# Mutating a minibinder against the stabilin-1 Link domain

The target is the Link domain of mouse stabilin-1, a scavenger receptor. Its binding site consists mostly of loops beside a small stretch of strand surface, and the binder is a helical protein of 75 residues.

Target sequence: GVFHIQATSGPYGLTFSEAKEACEGQGAVLASLPQLSAAQQLGFHVCFVGWLANGSAAHPVVTPAADCGNNRVGVVSLGVRKNLSELWDAYCYR

Starting binder: GKDFFRFLTEEEFRQLREALEAGDTEAFRRVYRRVKRRMRRAPGVDYETIQRAQAFFYQARANPREHAEAFLEAQ

Predicted starting complex, target first:
């Protein structure tokens, strides 16, 4: 299934390539958007933004708030990132 | 970017930098919360801008000296 990970330094510490390596180190790969969406439909809820396999940054929201999903439900995405050196968390799939 | 820096008063710039230099996490958080509330009320502020500010907050907590220097560059 899908799971969330962070850099050892804390939240929002992984570039895209580091996120990929971090998932691989857990025996997983970066999650796809459909995989994260399926997890969200099953109740997976995380307020931290993380990298997905296609280079987008997003997070799954079940219980919306202004600071978590901008009051939306579903996979809330910042879109495909132009700068893959931005620092986010990661969503992995195993 | 650091687009959210436009929401900081000159005093808030100084307070955030000084808190980071001192390692005063609670002082930093207090100022940051005030700034974030202001950002949420401002017209035209999108979710990406709010999330980049939150990312900066966590990154600054993890690497205070490096991020204190960033405030000098922003002025």
């Amino acid at each position: 299934g899908v799971f969330h990970i962070q850099a050892t330094s804390g939240p929002y510490g992984l570039t895209f390539s580091e996120a990929k390596e971090a998932c691989e180190g857990q025996g997983a790969v970066l999650a796809s958007l459909p995989q994260l969406s399926a997890a969200q439909q099953l109740g997976f809820h995380v307020c931290f933004v993380g990298w997905l396999a296609n280079g987008s940054a997003a997070h799954p929201v079940v219980t919306p708030a202004a600071d978590c999903g901008n009051n939306r439900v579903g996979v809330v995405s910042l879109g495909v990132r132009k700068n893959l050196s931005e620092l986010w968390d990661a969503y992995c799939y195993r | 970017g650091k687009d959210f820096f436009r929401f900081l008063t000159e005093e808030e710039f100084r307070q955030l930098r000084e808190a980071l230099e001192a390692g005063d996490t609670e002082a930093f958080r207090r100022v940051y919360r005030r700034v974030k509330r202001r950002m949420r009320r401002a017209p035209g502020v999108d979710y990406e801008t709010i999330q980049r500010a939150q990312a900066f907050f966590y990154q600054a907590r993890a690497n205070p000296r490096e991020h204190a220097e960033a405030f000098l560059e922003a002025q």

The target offers aromatic and aliphatic surface at Y12, F48, V76, L78 and W88, with charges at D67, R81 and E86. The binder meets it mainly through helix 4. All structures and outcomes here are computed predictions, and real binding may differ. Each variant is made from, and compared with, the leading design at that point, called the incumbent.

## 1. R52→K

What happens when R52→K exchanges one positive side chain for another in helix 4?

Prediction: A slight gain in modelled affinity, and this variant becomes the incumbent. Like arginine, lysine forms a salt bridge with target E86, rests against target W88 and lies near the positive target R81. The unchanged contacts do not explain the difference.

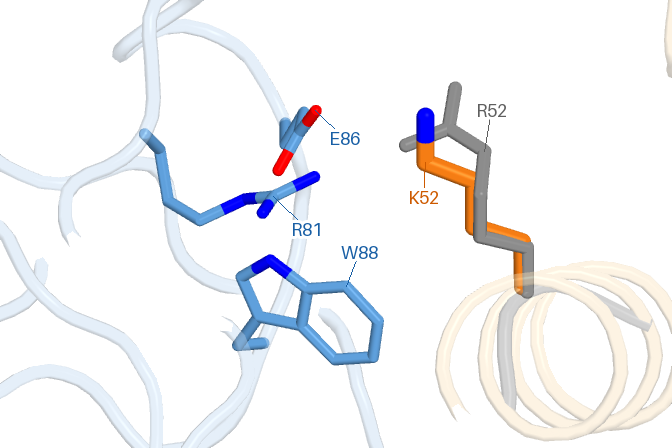
R52→K beside target R81, E86 and W88, with the old side chain gray, the new one orange and target residues blue. These views use one predicted model apiece and draw its polar contacts as dashes; some don't hold up in repeat predictions, and the text doesn't count them.

## 2. K36→R and Q51→A

How does the binder fare with K36→R in helix 3 and Q51→A in helix 4?

Prediction: The modelled interaction gets stronger, and both mutations are kept. R36 forms a salt bridge with target D67, which lysine only grazed. A51 gives up glutamine's hydrogen bond to target Y12 and its contact with V49, settling against target L78 and W88, while binder Q54 takes over bonding to Y12. A small nonpolar group may suit that hydrophobic patch, but either mutation could be responsible.

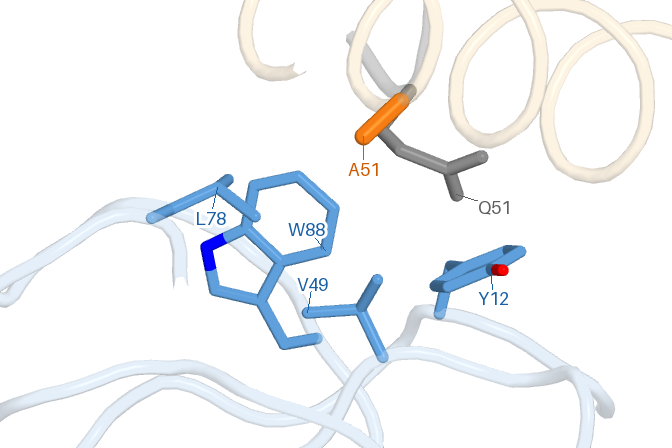
Q51→A with target Y12, V49, L78 and W88.

## 3. K52→I

What does K52→I do by making this position hydrophobic?

Prediction: Computed affinity is essentially unchanged, so K52 stays. Isoleucine still touches target W88, but loses both the salt bridge to target E86 and the like-charge encounter with R81. The lost attraction and the relieved repulsion may roughly cancel.

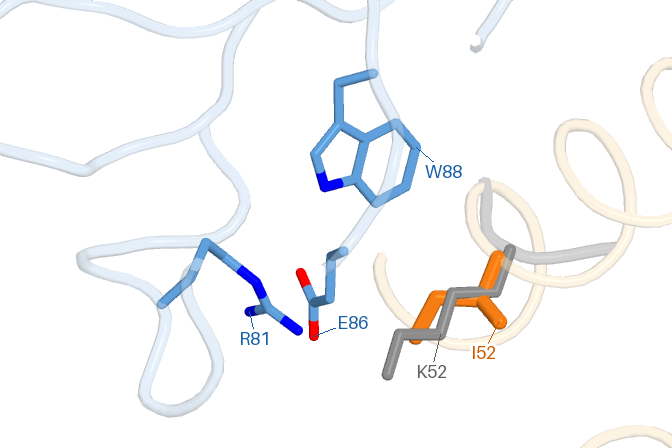
K52→I with target R81, E86 and W88.

## 4. R40→N

What follows when R40→N puts a short, neutral side chain in helix 3?

Prediction: The modelled interface holds steady, and the incumbent remains. Arginine bonds to the backbone of target A66 and pairs with target D67, whereas asparagine hardly reaches A66 or N70. Binder R36 also loses its bridge to D67, suggesting that these charge pairs contribute little.

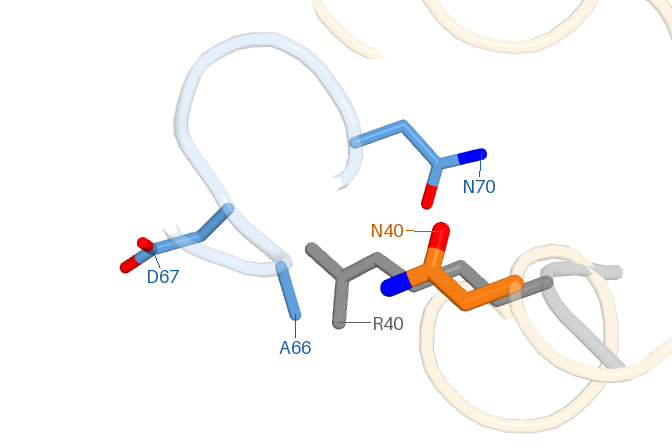
R40→N with target A66, D67 and N70.

## 5. Q59→W

How does the interface respond to a bulky aromatic ring in helix 4, through Q59→W?

Prediction: A large predicted loss, and the mutation is dropped. Glutamine lies against target Y12 and hydrogen-bonds to its backbone, while tryptophan only brushes target P11 and Y12. Further along the helix, binder Q54 loses its bond to target Y12 and binder A51 leaves target W88. The rigid ring probably disturbs how the helix sits.

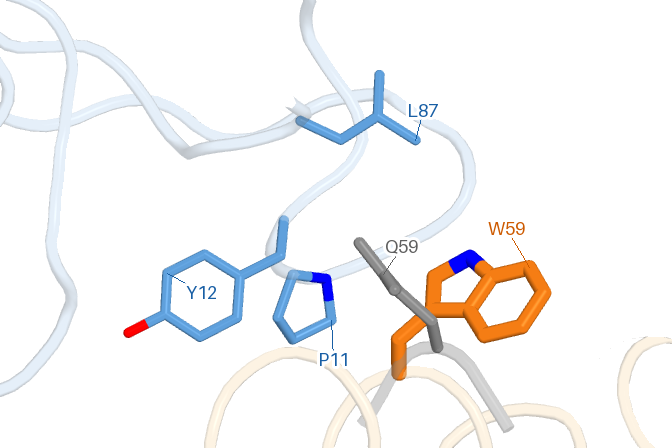
Q59→W with target P11, Y12 and L87.

## 6. R40→Q and Q59→R

What is the effect of R40→Q together with Q59→R?

Prediction: Expected affinity stays level, and neither is adopted. Q40 keeps the backbone bond to target A66 without the salt bridge to D67. R59 bonds to the backbones of target Y12 and L87. Unlike tryptophan, a flexible hydrogen-bond donor seems able to stand in for glutamine here.

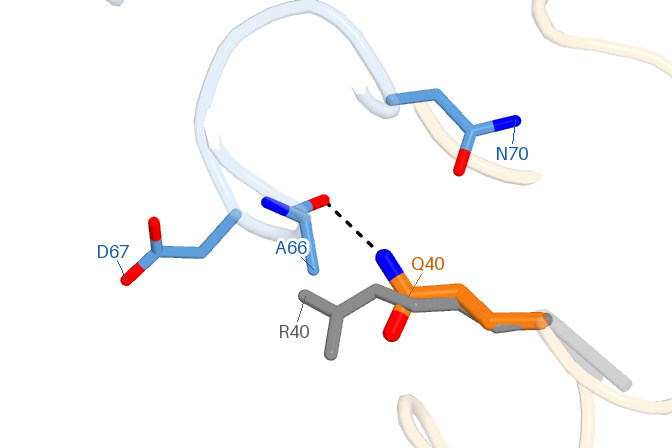
R40→Q with target A66, D67 and N70.

## 7. L8→M, F28→L, I50→L and Q54→K

What comes of combining L8→M in a loop, F28→L in helix 3, and I50→L and Q54→K in helix 4?

Prediction: The set is predicted to strengthen binding and is carried forward whole. M8 and L28 make no lasting contact with the target, and L50 touches target N70 as isoleucine did. K54 trades the hydrogen bond with target Y12 for bonds to the backbone of target C47 and D67. Lysine's long reach and charged amine suit backbone carbonyls, making it a plausible contributor, though its effect is not isolated.

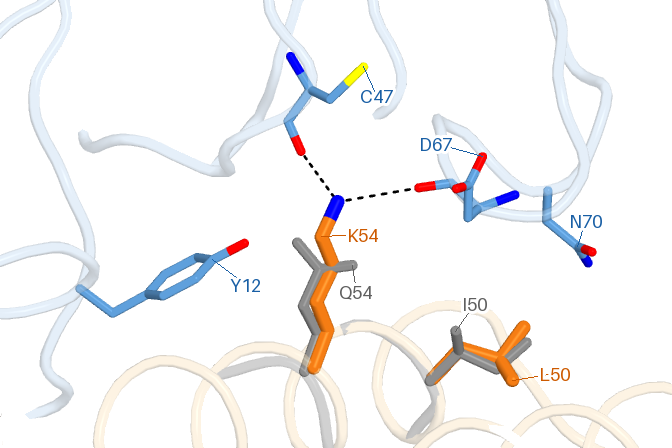
Q54→K and I50→L with target Y12, C47, D67 and N70.

## 8. Q15→E, A51→Q, K52→R and K54→Q

What if Q15→E in helix 2 accompanies A51→Q, K52→R and K54→Q, which restore starting residues?

Prediction: Modelled affinity decreases sharply, and the incumbent stands. E15 has no steady target contact. Q51 regains its bond to target Y12 but leaves L78, R52 loses touch with target W88, and Q54 gives up the backbone bonds to target C47 and D67. Undoing these helix 4 changes together is the likely cause, with each one's share unknown.

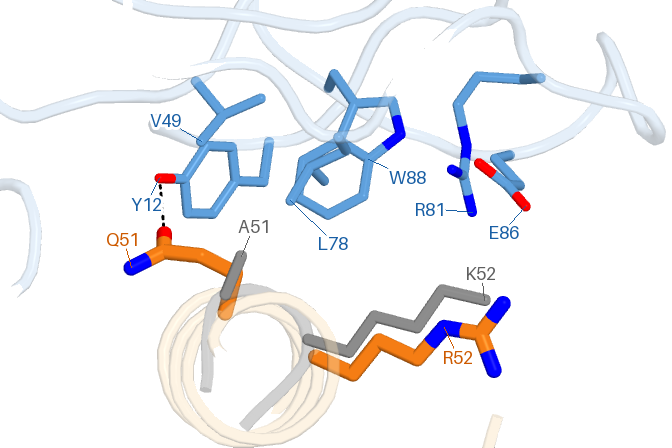
A51→Q and K52→R with target Y12, V49, L78, R81, E86 and W88.

## 9. R40→Q and Y47→E

How does R40→Q fare alongside Y47→E, which replaces a helix 4 ring with an acid?

Prediction: There is no appreciable change in computed affinity, and the incumbent is retained. Tyrosine spreads across target H59, G69, N70, V76 and L78, bonding to H59 and the G69 backbone. Glutamate keeps only V76 but adds a salt bridge to target R72, while Q40 bonds to target N70 and the A66 backbone. These polar links may offset the lost ring.

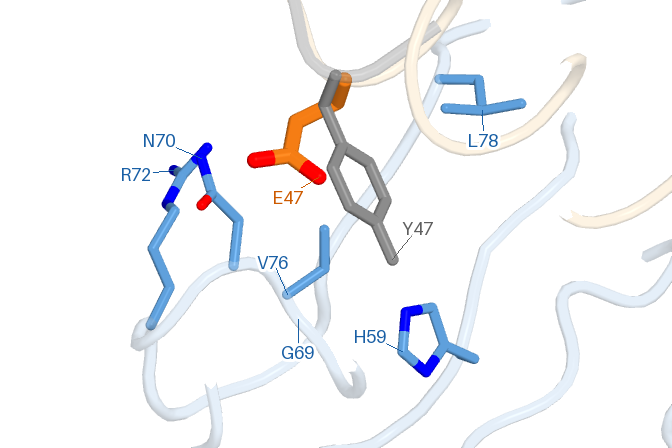
Y47→E with target H59, G69, N70, R72, V76 and L78.

## 10. R40→F

What does an aromatic side chain do in helix 3, with R40→F?

Prediction: The modelled interaction is about as strong as before, so R40 stays. In this incumbent, arginine merely leans on target A66. Phenylalanine does the same and also reaches target N70. The position appears tolerant of very different chemistry.

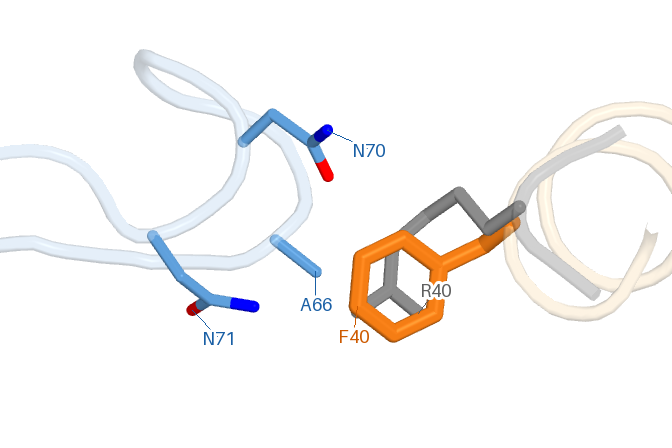
R40→F with target A66, N70 and N71.

## 11. F13→K, Y47→E, K52→A and R61→E

What results from F13→K in helix 2 plus Y47→E, K52→A and R61→E in helix 4?

Prediction: The modelled interface deteriorates severely, and the variant is discarded. The binder sits differently, with E47 against target P11, away from tyrosine's patch, and A52 skimming target D67 instead of engaging E86 and W88. Binder positions 13 and 61 lack steady target contacts before and after, though they could affect the fold or overall charge. No single mutation can be blamed.

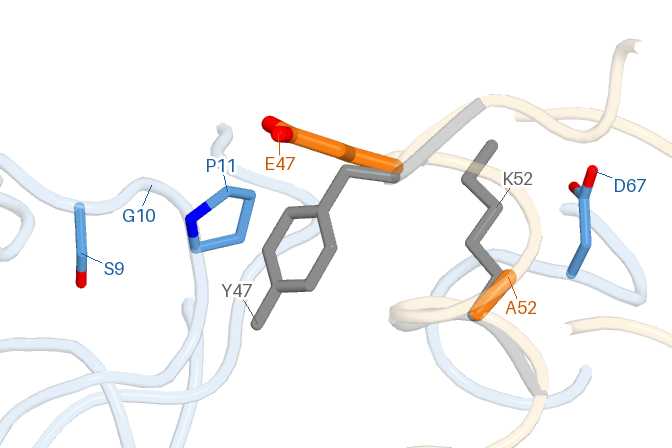
Y47→E and K52→A with target S9, G10, P11 and D67, the old binder overlaid on the new pose.

## 12. R40→I, Y47→Q, E48→D and Q59→I

How do the interface mutations R40→I, Y47→Q, E48→D and Q59→I act together?

Prediction: A slight predicted loss, and none is kept. The binder takes another orientation, with Q47 at target S9 and P11, D48 at target F48, and I40 out of contact. I59 occupies target N70, V76 and L78, formerly covered by binder Y47. Covering that patch again may limit the loss, but the rearrangement obscures individual effects.

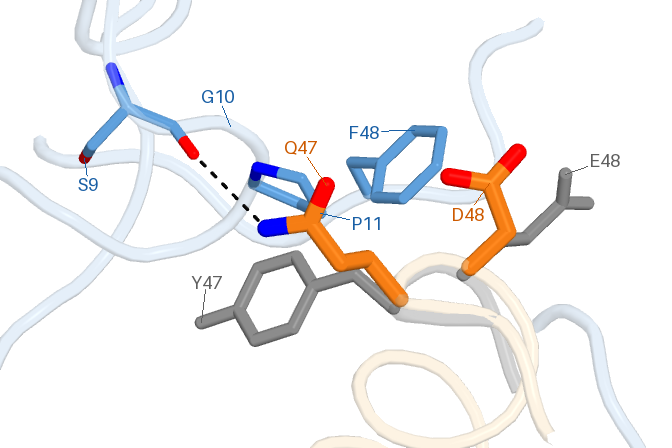
Y47→Q and E48→D with target S9, G10, P11 and F48, the old binder overlaid on the new pose.

## 13. K52→L and K54→Q

What happens when K52→L and K54→Q neutralize two lysines in helix 4?

Prediction: The pair is predicted to weaken binding, so both lysines remain. L52 keeps target W88 but loses the bridge to E86. Q54 turns from the backbone of target C47 and D67 to Y12, and binder Y47 loses its bond to target G69. Since isoleucine at 52 is tolerated in variant 3, losing K54 is the likelier cause.

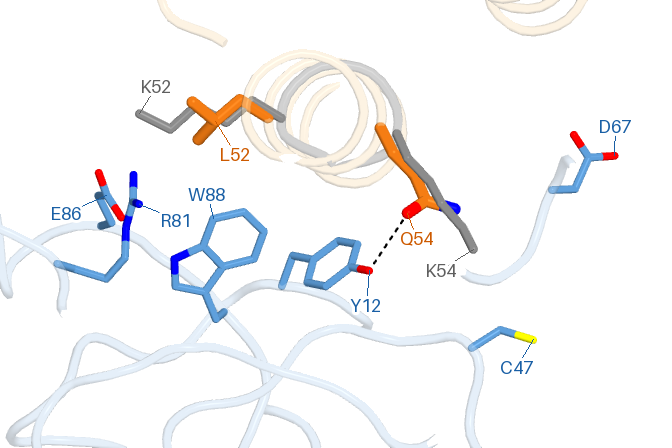
K52→L and K54→Q with target Y12, C47, D67, R81, E86 and W88.

## 14. R40→N and Y47→E

What does Y47→E do when its partner is R40→N?

Prediction: The modelled interaction gets much weaker, and the incumbent holds. E47 again exchanges tyrosine's broad footprint for contact with target V76 and a bridge to R72, now also bonding to N70. N40 scarcely meets the target, lacking the bonds Q40 makes in variant 9. Those bonds may matter once the tyrosine is gone, although the contacts explain so large a gap only in part.

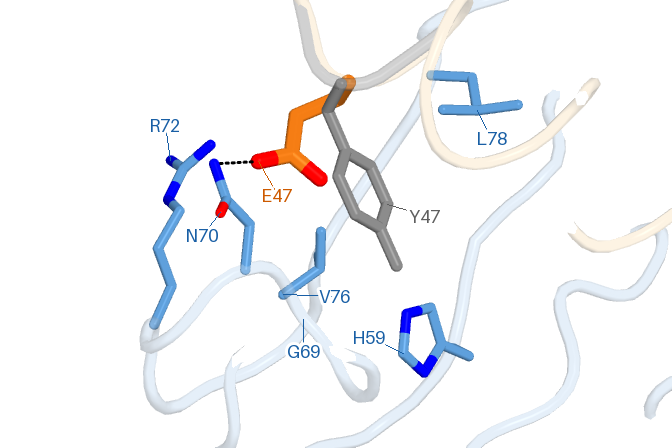
Y47→E with target H59, G69, N70, R72, V76 and L78.

## 15. K2→L, V31→I, R40→N and K52→R

How does the design respond to K2→L near its N-terminus, V31→I and R40→N in helix 3, and K52→R?

Prediction: Expected affinity hardly moves, and nothing is carried forward. L2 and I31 have no stable target contacts, and N40 touches target A66. R52 keeps the bridge to target E86 but leaves W88. With binder Y47 present, asparagine at 40 again seems acceptable, and K52→R alone looks unlikely to explain variant 8.

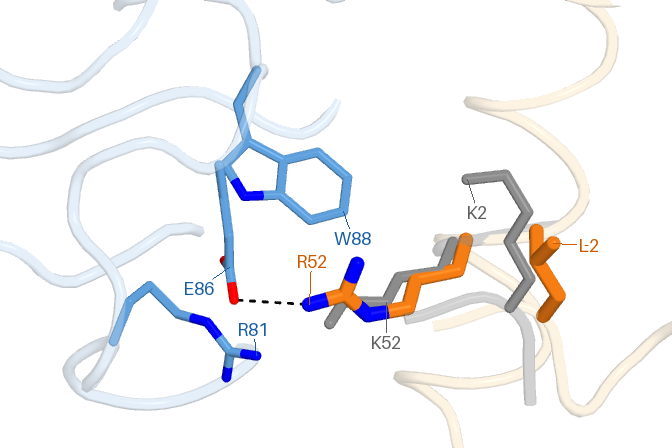
K52→R and K2→L, shown with target R81, E86 and W88.

## 16. E48→Y and L50→V

What is the outcome of E48→Y and L50→V in helix 4?

Prediction: Computed affinity decreases, and the variant is set aside. Y48 lies against target L78, R81 and W88 and bonds to E86, but forfeits glutamate's salt bridge with R81. The shorter V50 loses target N70. Binder A51 also leaves target L78, and binder K52 loses its bridge to E86. The ring may crowd its neighbors, though valine could share the cost.

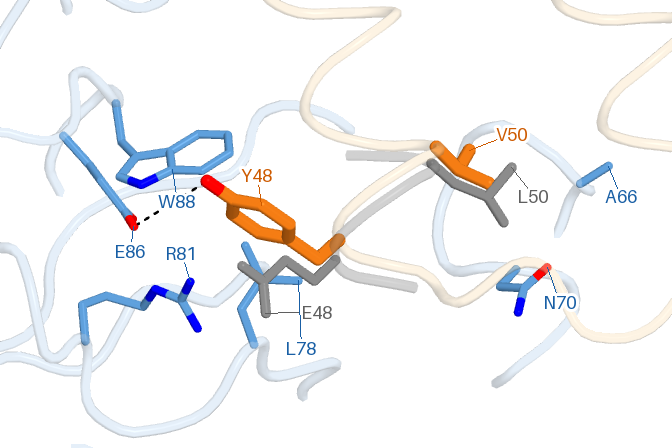
E48→Y and L50→V with target A66, N70, L78, R81, E86 and W88.

## The resulting design

The best design overall is variant 7, a large predicted gain over the start, with a confidently modelled interface. It carries L8→M, F28→L, K36→R, I50→L, Q51→A, R52→K and Q54→K.

Final binder: GKDFFRFMTEEEFRQLREALEAGDTEALRRVYRRVRRRMRRAPGVDYETLAKAKAFFYQARANPREHAEAFLEAQ

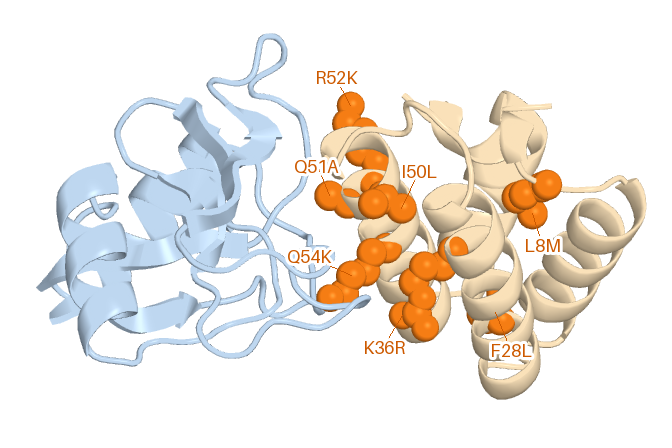
The whole final complex, with the target pale blue, the binder pale orange and side chains that differ from the start as orange spheres.

## What does this target want from a binder?

The predictions favor an interface carried by helix 4, with a small residue at binder position 51 against target L78 and W88, and lysine at 54 reaching the backbone of target C47 and D67. Both preferences are inferred from combined mutations. Position 59 suits a flexible hydrogen-bond donor, glutamine or arginine, beside target Y12.

Binder Y47 covers the patch around target H59, V76 and L78 and is the safest choice there, although glutamate is tolerated alongside Q40. Binder E48 and L50 are favored as a pair, meeting target R81 and N70. Binder A55 and Y58 lie against target Y12, but no variant tests them.

Binder position 52 slightly prefers lysine to arginine in the starting design and also accepts isoleucine. Position 40 is permissive while Y47 is present, and R36 can pair with target D67, though that bridge appears dispensable.

The predictions disfavor tryptophan at 59, glutamine at both 51 and 54, and E47 combined with N40. Replacing Y47 along with several other residues risks shifting the whole binder. Extra contacts from a larger side chain are no guarantee of a predicted gain when its neighbors lose theirs.